User: The target is ribosomal protein S8 from Cafeteria roenbergensis.

Target sequence: MILLNHLITVIKLAKKSGNKNIFIGIKSSFLCYDFLRILLRQGFIKNFREIKQKRKEGYVIEFRFDERGNNIIKNIQFVASNQVFSTVKISALWKKEKGQGLFILLTPQGLLTDIEARNSNVGGKLVSIIV

Starting binder sequence: MFSLKKIRQIVKEFIEEKDFNDLLILLIIFKFVNPKKYLEALRIMKEEIEKYGKDEKSKKFLEYLKEKLKEAENQ

Backbone model:
Amino acid sequence: MILLNHLITVIKLAKKSGNKNIFIGIKSSFLCYDFLRILLRQGFIKNFREIKQKRKEGYVIEFRFDERGNNIIKNIQFVASNQVFSTVKISALWKKEKGQGLFILLTPQGLLTDIEARNSNVGGKLVSIIV
Amino acid sequence: MFSLKKIRQIVKEFIEEKDFNDLLILLIIFKFVNPKKYLEALRIMKEEIEKYGKDEKSKKFLEYLKEKLKEAENQ
Repeated sequence: MILLNHLITVIKLAKKSGNKNIFIGIKSSFLCYDFLRILLRQGFIKNFREIKQKRKEGYVIEFRFDERGNNIIKNIQFVASNQVFSTVKISALWKKEKGQGLFILLTPQGLLTDIEARNSNVGGKLVSIIV
Repeated sequence: MFSLKKIRQIVKEFIEEKDFNDLLILLIIFKFVNPKKYLEALRIMKEEIEKYGKDEKSKKFLEYLKEKLKEAENQ
């Protein structure tokens, strides 16, 4: 997940700047696209677009801001642990509480949120935490 | 609805990145989380490595997959 780790790292740094938009110059990536779709449907970003031009490949991300002008993404991290969680351990993860965070897992069904994984009764590897 | 199309795309990405650690993790995920599809995941991974994995590390990982397929098919 090298490209996804790079995407998350750039988002983590870019959210601190207060810029409305960023461009992330990375190779076309199924995981990056699927991850950004999750952020969009969960309301952490306003929009994104993939650019597949010959000499400009990457993603344009439009951030979402709260009423105070702060980025909706308070923190985002890539999880380097190789730990695989069962459905039961996902529920325990919620109770130990990384707060109101969104957990994203790699599962046999691809990238799922913690809620989606629970609803599908599947476990997986924790990939990212977004607060 | 379960679909292996996403898994094939993810496997292709890991092979292109030479991310063999995450290929192993994906197999562990299938073995523990969806064992019914473990054999199919091994076959998909073998197919994608044969197609896109031209370097020596990919060829070594392909030999590992062949051994795991043999073990899984003998169960």

Expert: Every structure and binding outcome here is computed, and none is measured.

User: Describe how the binder with K6→M and D19→I compares with the starting design.

Expert: It is predicted to bind far more weakly, so both mutations are dropped. K6, in the binder's first helix, lies against target F30 and forms a salt bridge with target D34, while the binder's loop residue D19 hydrogen-bonds to the backbone of target M1. Neither new side chain can make those polar links, a plausible reason why no reliable complex emerges.

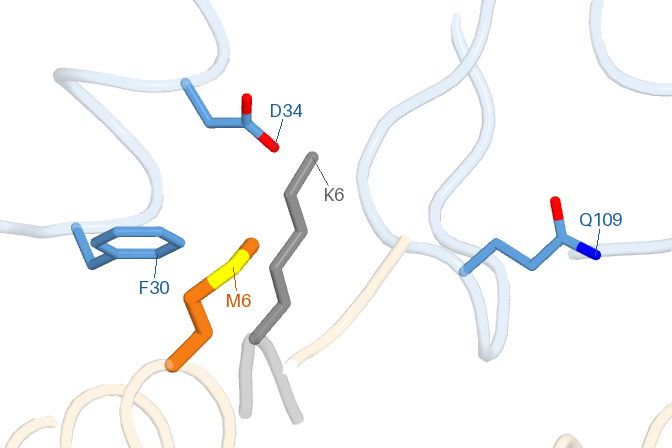
K6→M beside target F30, D34 and Q109, with the old side chain gray, the new one orange and target residues blue. Throughout, dashed lines are the polar contacts of just the one model drawn; a bond that most other predictions lack is treated as absent in the text.

User: Do I7→Y, Q9→L and N34→M weaken binding?

Expert: No, they are predicted to strengthen it, and this becomes the running best. Binder L9 keeps glutamine's contact with target F30, and its nonpolar surface may suit that ring better. Binder positions 7 and 34 both leave target P108, while binder N21 gains a hydrogen bond to target N82. No single mutation can take the credit.

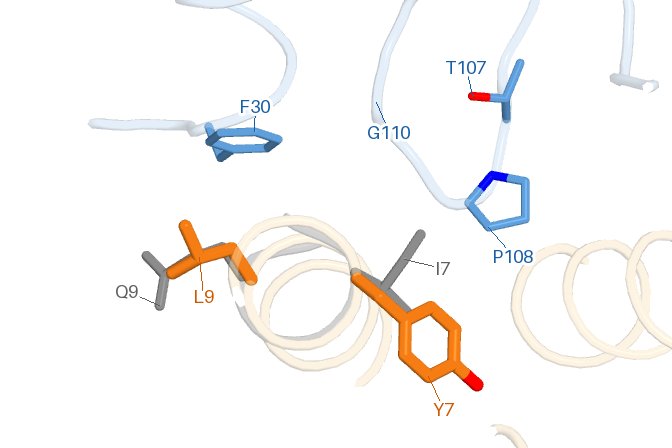
I7→Y and Q9→L with target F30, T107, P108 and G110.

User: Any binding benefit from I10→L, E13→Q and L26→Y?

Expert: None. They are a large predicted liability and are discarded. Binder L10 still meets target F30 and L31, and Y26 keeps target L106 while adding a backbone hydrogen bond to target T107. But binder Q13 loses glutamate's hydrogen bonds to target S29 and the backbone of F30 and L31. A carboxylate probably suits this helix start, where backbone NH groups are typically exposed.

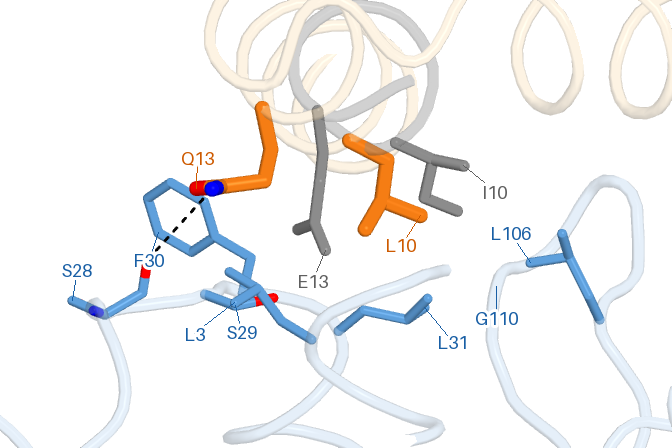
E13→Q and I10→L near target S29, F30, L31 and L106.

User: Do L9→V, F14→Y and F30→V make this a weaker binder?

Expert: Yes, far weaker in the prediction, with no dependable binding arrangement, so none is kept. In the running best, binder L9 covers target F30, binder F14 sits against target M1 and L31, and binder F30 meets target P108. The valines shrink two nonpolar contacts and tyrosine brings a hydroxyl to the third; any could be responsible.

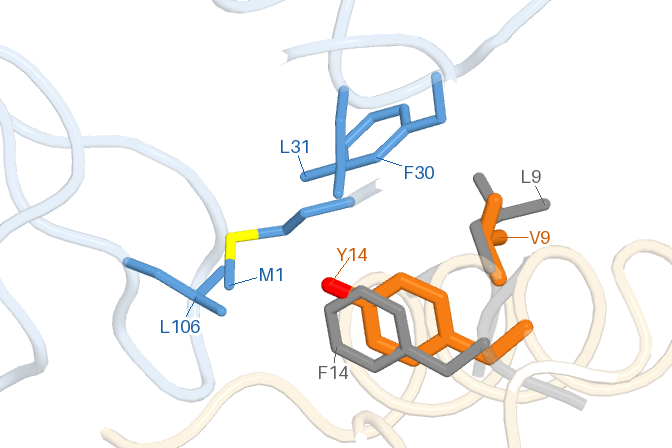
F14→Y and L9→V with target M1, F30, L31 and L106.

User: Do D19→E, I29→A and F32→I improve affinity?

Expert: No, predicted affinity drops sharply, and the running best stands. Binder E19 rests against target I2 without aspartate's hydrogen bond to target M1. In the binder's second helix, A29 keeps target P108 but loses V84, which I32 now touches. That new contact apparently cannot offset the losses.

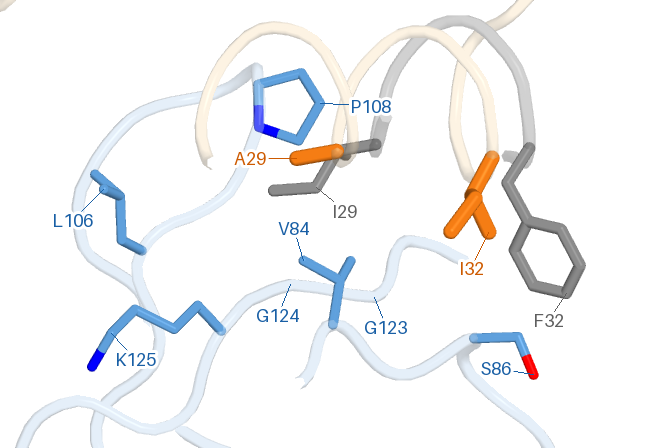
I29→A and F32→I near target V84, S86, P108 and K125.

User: Is it correct that the variant with L9→A, E13→Y and I29→F outperforms the running best?

Expert: Incorrect; it is predicted to underperform badly and is set aside. The model cannot place it with confidence, so new contacts are unknown. Alanine offers target F30 less surface, tyrosine removes the carboxylate bonded to target S29, F30 and L31, and phenylalanine might crowd target V84 and P108.

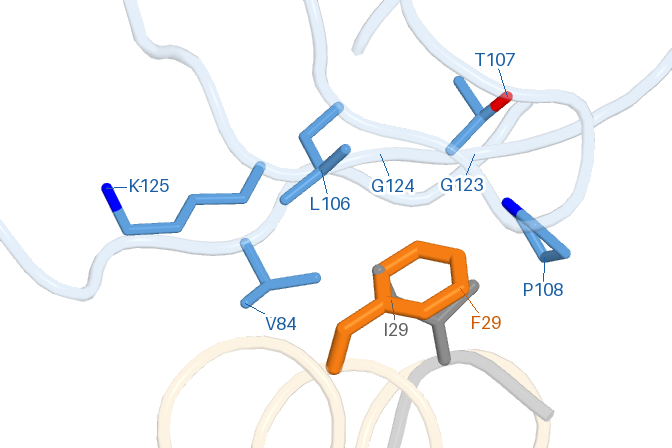
I29→F with target V84, L106, P108 and G124.

User: Describe how the I10→S and I29→V variant binds compared with the running best.

Expert: Far more weakly, by prediction, and without a trustworthy pose, so it is dropped. Binder I10 normally lies against target F30 and L31, and binder I29 against target V84 and P108. A small polar serine and a shorter valine could leave both hydrophobic patches poorly covered.

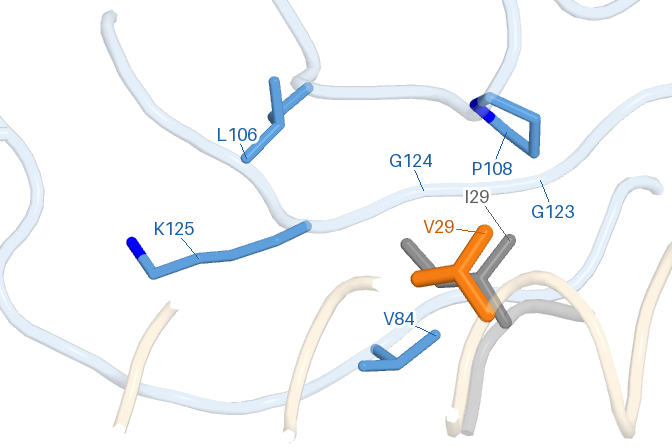
I29→V near target V84, L106, P108 and K125.

User: Does K6→R weaken binding?

Expert: No, it is predicted to strengthen it and is carried forward. Like lysine, binder R6 lies against target F30, and it also forms a salt bridge with target D34 and a hydrogen bond to the backbone of target Q109. Its broad guanidinium group can serve both partners, which seems to outweigh the nearby positive charge of target R37.

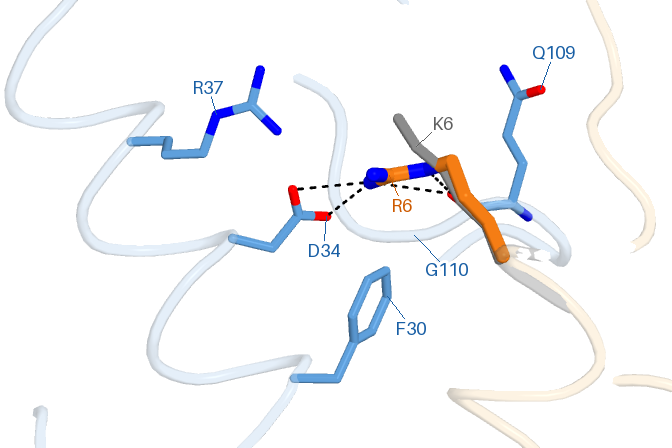
K6→R with target F30, D34, R37 and Q109.

User: Any binding benefit from M1→S and V33→Y?

Expert: Yes, a predicted benefit, and both join the running best. Binder position 1 only grazes target Q109 either way. At the end of the binder's second helix, Y33 keeps target G123 and trades V122 for S86, while binder L26 gains target P108 and I29 loses target V84. The ring's longer reach may explain the gain, though it is not tested alone.

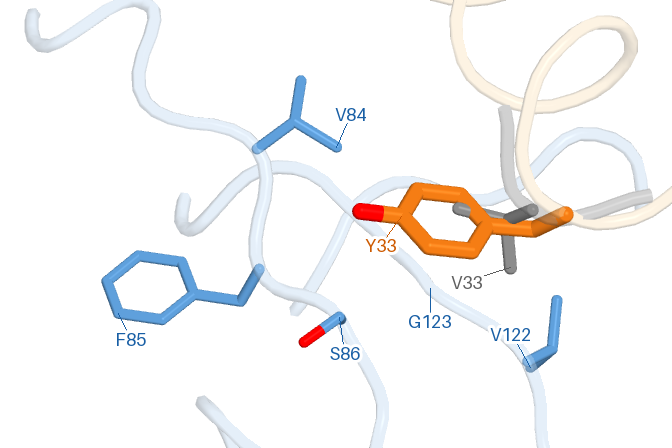
V33→Y beside target S86, V122 and G123.

User: Does R6→Y make this a weaker binder?

Expert: Yes, a weaker one in the prediction, so arginine stays. Binder Y6 still touches target F30, hydrogen-bonds to target D34 and reaches target G110. It gives up the salt bridge and the bond to the backbone of target Q109, suggesting that a neutral ring cannot replace arginine's charge and multiple donors.

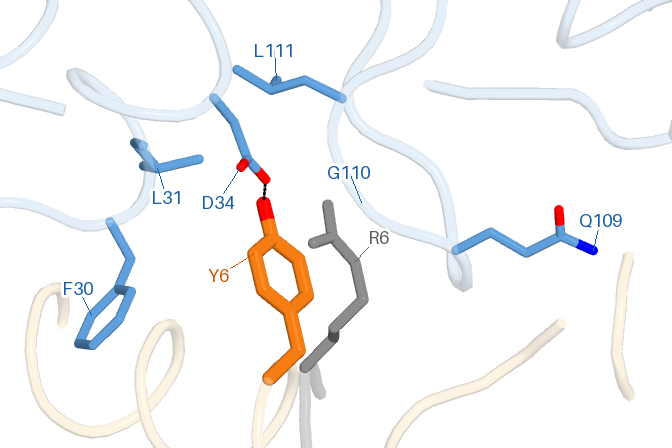
R6→Y with target F30, D34, Q109 and G110.

User: Do F2→S and I25→L improve affinity?

Expert: No, computed affinity falls steeply, and both are discarded. Near the binder's N-terminus, F2 covers target P108 and Q109, whereas serine makes no lasting contact. Binder L25 keeps target K125 but shifts from V84 to N82. Lost nonpolar coverage is a plausible cause, especially as binder L26 also leaves target P108.

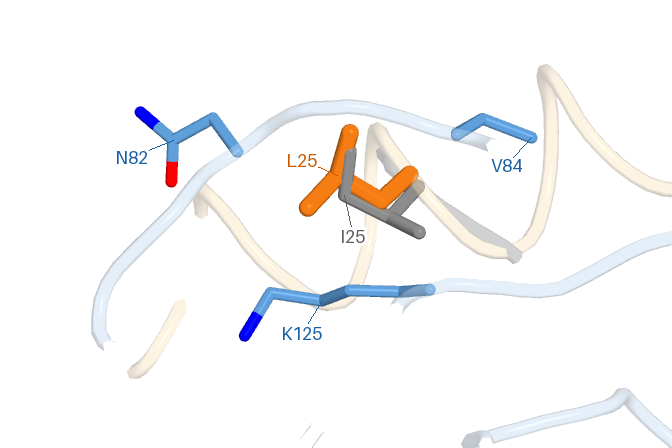
I25→L near target N82, V84 and K125.

User: Is it correct that D19→L with I29→Y outperforms the running best?

Expert: Incorrect; it is predicted to fall far short and is not kept. Binder L19 touches target M1 but cannot replace aspartate's hydrogen bond. Binder Y29 adds target T107 to its P108 contact, yet binder L26 loses target L106 and binder E13 loses its bond to target L31. The bulky ring may be displacing the binder.

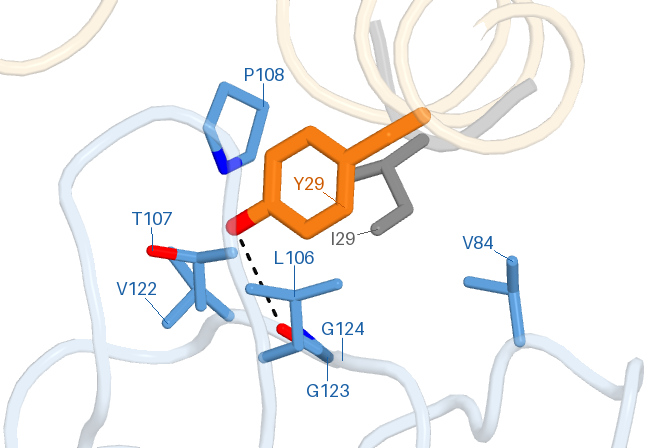
I29→Y with target L106, T107, P108 and G124.

User: Describe how the E17→D and L26→A variant binds compared with the running best.

Expert: It is expected to bind far more weakly, so it is dropped. Binder E17, late in the first helix, hydrogen-bonds to the backbone of target M1, I2 and L3. Aspartate, one carbon shorter, hardly reaches them. Binder A26 keeps target P108 but loses L106, so both positions seem to need their length.

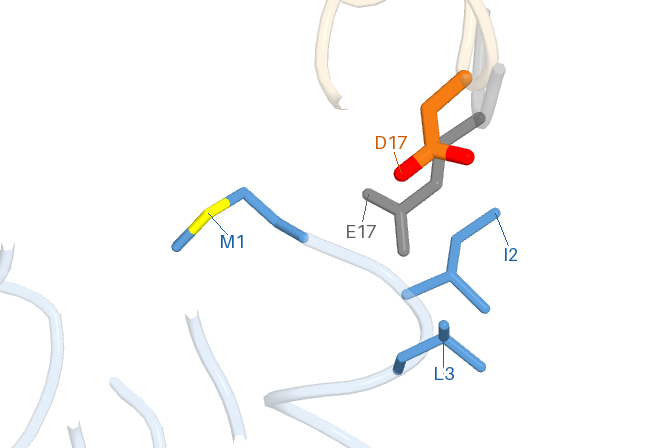
E17→D facing target M1, I2 and L3.

User: Do S1→T, D22→E and L26→K weaken binding?

Expert: Yes, severely in the prediction, which finds no convincing complex, and none is kept. Binder S1 makes little contact, but D22 forms a salt bridge with target K125 and L26 lies against target L106 and P108. Glutamate may misplace the charge, and lysine would bring a charge into a hydrophobic patch.

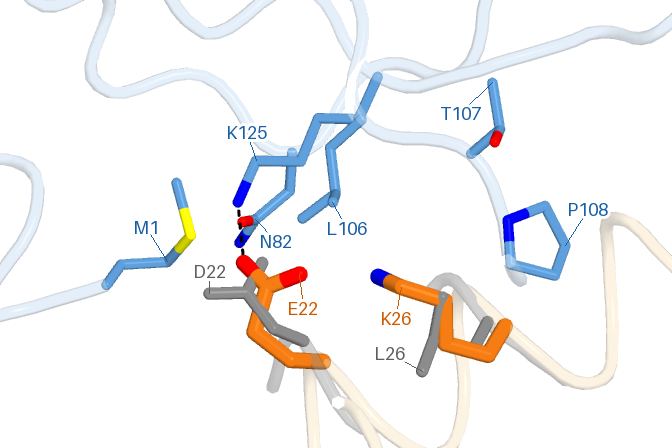
D22→E and L26→K near target M1, L106, P108 and K125.

User: Any binding benefit from S3→D and D19→F?

Expert: None; the pair is a large predicted liability and is discarded. Binder position 3 loses its backbone hydrogen bond to target Q109. Binder F19 leans on target M1 and I2 in place of aspartate's hydrogen bond, and binder E17 loses its bonds to both, pairing instead with target K27. The target's N-terminus appears to prefer polar partners here.

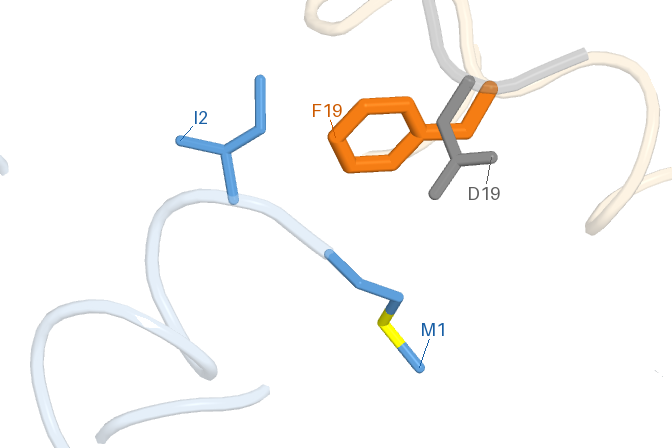
D19→F beside target M1 and I2.

User: Do E13→D and I29→L make this a weaker binder?

Expert: Not weaker; they are predicted to make it stronger and are carried forward. Binder D13 preserves the hydrogen bonds to target S29, F30 and L31, so the shorter acid still reaches. Binder L29 keeps target P108 and adds G124, while binder Y33 gains target V122. Leucine's shape may seat the second helix better, but either mutation could contribute.

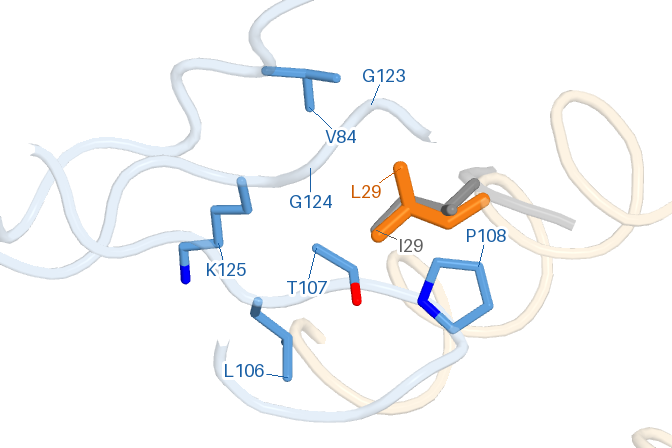
I29→L with target V84, P108, G124 and K125.

User: Do F30→A and K36→D improve affinity?

Expert: No, predicted affinity is about steady, and the running best is unchanged. Binder A30 still touches target P108, and position 36, in the binder's third helix, stays clear of the target. Binder F2 and Y7 move onto target P108, perhaps compensating for the missing ring.

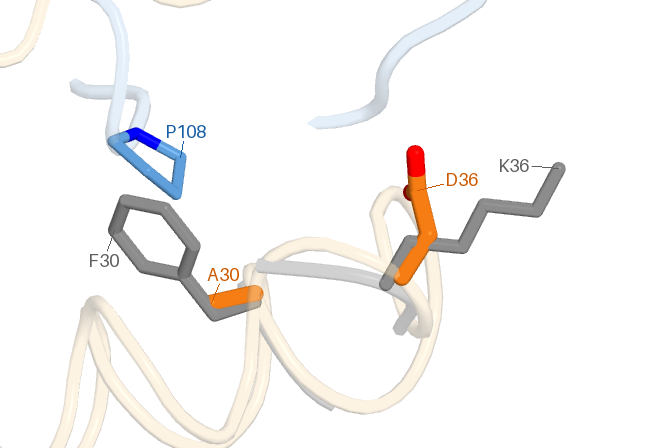
F30→A and K36→D, with target P108.

User: Is it correct that L9→K, K18→G and L29→I outperform the running best?

Expert: Incorrect; they are predicted to do far worse and are dropped. Binder K9 still touches target F30, position 18 makes no stable contact either way, and I29 keeps target P108 and G124 while adding V84. Binder Y33 and M34 lose target V122 and P108, respectively, but the contacts hardly explain so large a fall. Glycine might loosen the loop between the helices.

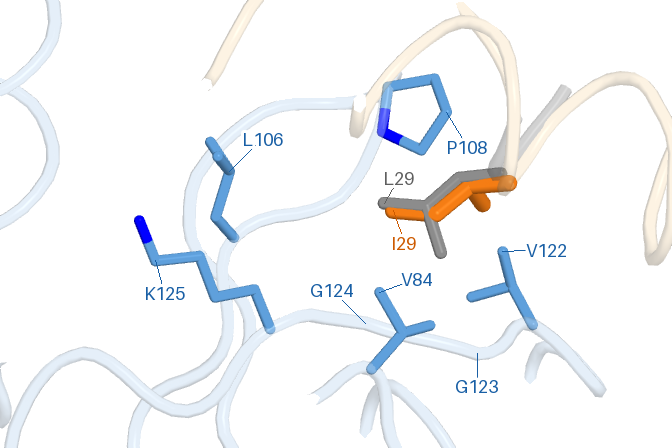
L29→I near target V84, P108, V122 and G124.

User: Which design is best overall?

Expert: The one carrying M1→S, K6→R, I7→Y, Q9→L, E13→D, I29→L, V33→Y and N34→M. It is predicted to bind far better than the start, with a confidently modelled interface.

Final sequence: SFSLKRYRLIVKDFIEEKDFNDLLILLILFKFYMPKKYLEALRIMKEEIEKYGKDEKSKKFLEYLKEKLKEAENQ

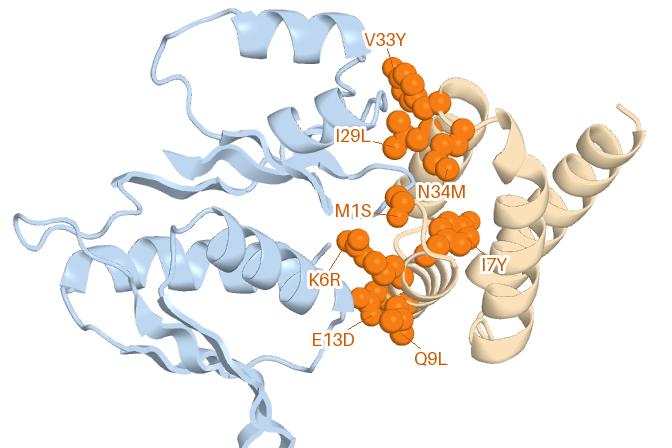
The whole final complex, with the target pale blue, the binder pale orange and side chains that differ from the start as orange spheres.

User: What does this target want from a binder?

Expert: The predictions favor two helices combining nonpolar contacts with well-placed charges. Arginine at binder position 6, the only position varied alone, links target D34 and Q109. An acid at binder 13 bonds to target S29, F30 and L31, while binder E17 and D19 hold the target's N-terminal backbone and binder D22 pairs with target K125.

Among nonpolar contacts, they favor binder L9, I10 and F14 over target F30 and L31, binder I25 against target K125, and binder L26 and L29 against target L106, P108 and G124. Binder Y33 covers target T87, V122 and G123. The ring at binder 30 appears dispensable.

They disfavor removing arginine's charge at binder 6, neutralizing 13, shortening 17, replacing aspartate at 19 or leucine at 26, and putting small or aromatic residues at 29. Apart from position 6, these cautions are inferred from mutations made in combination.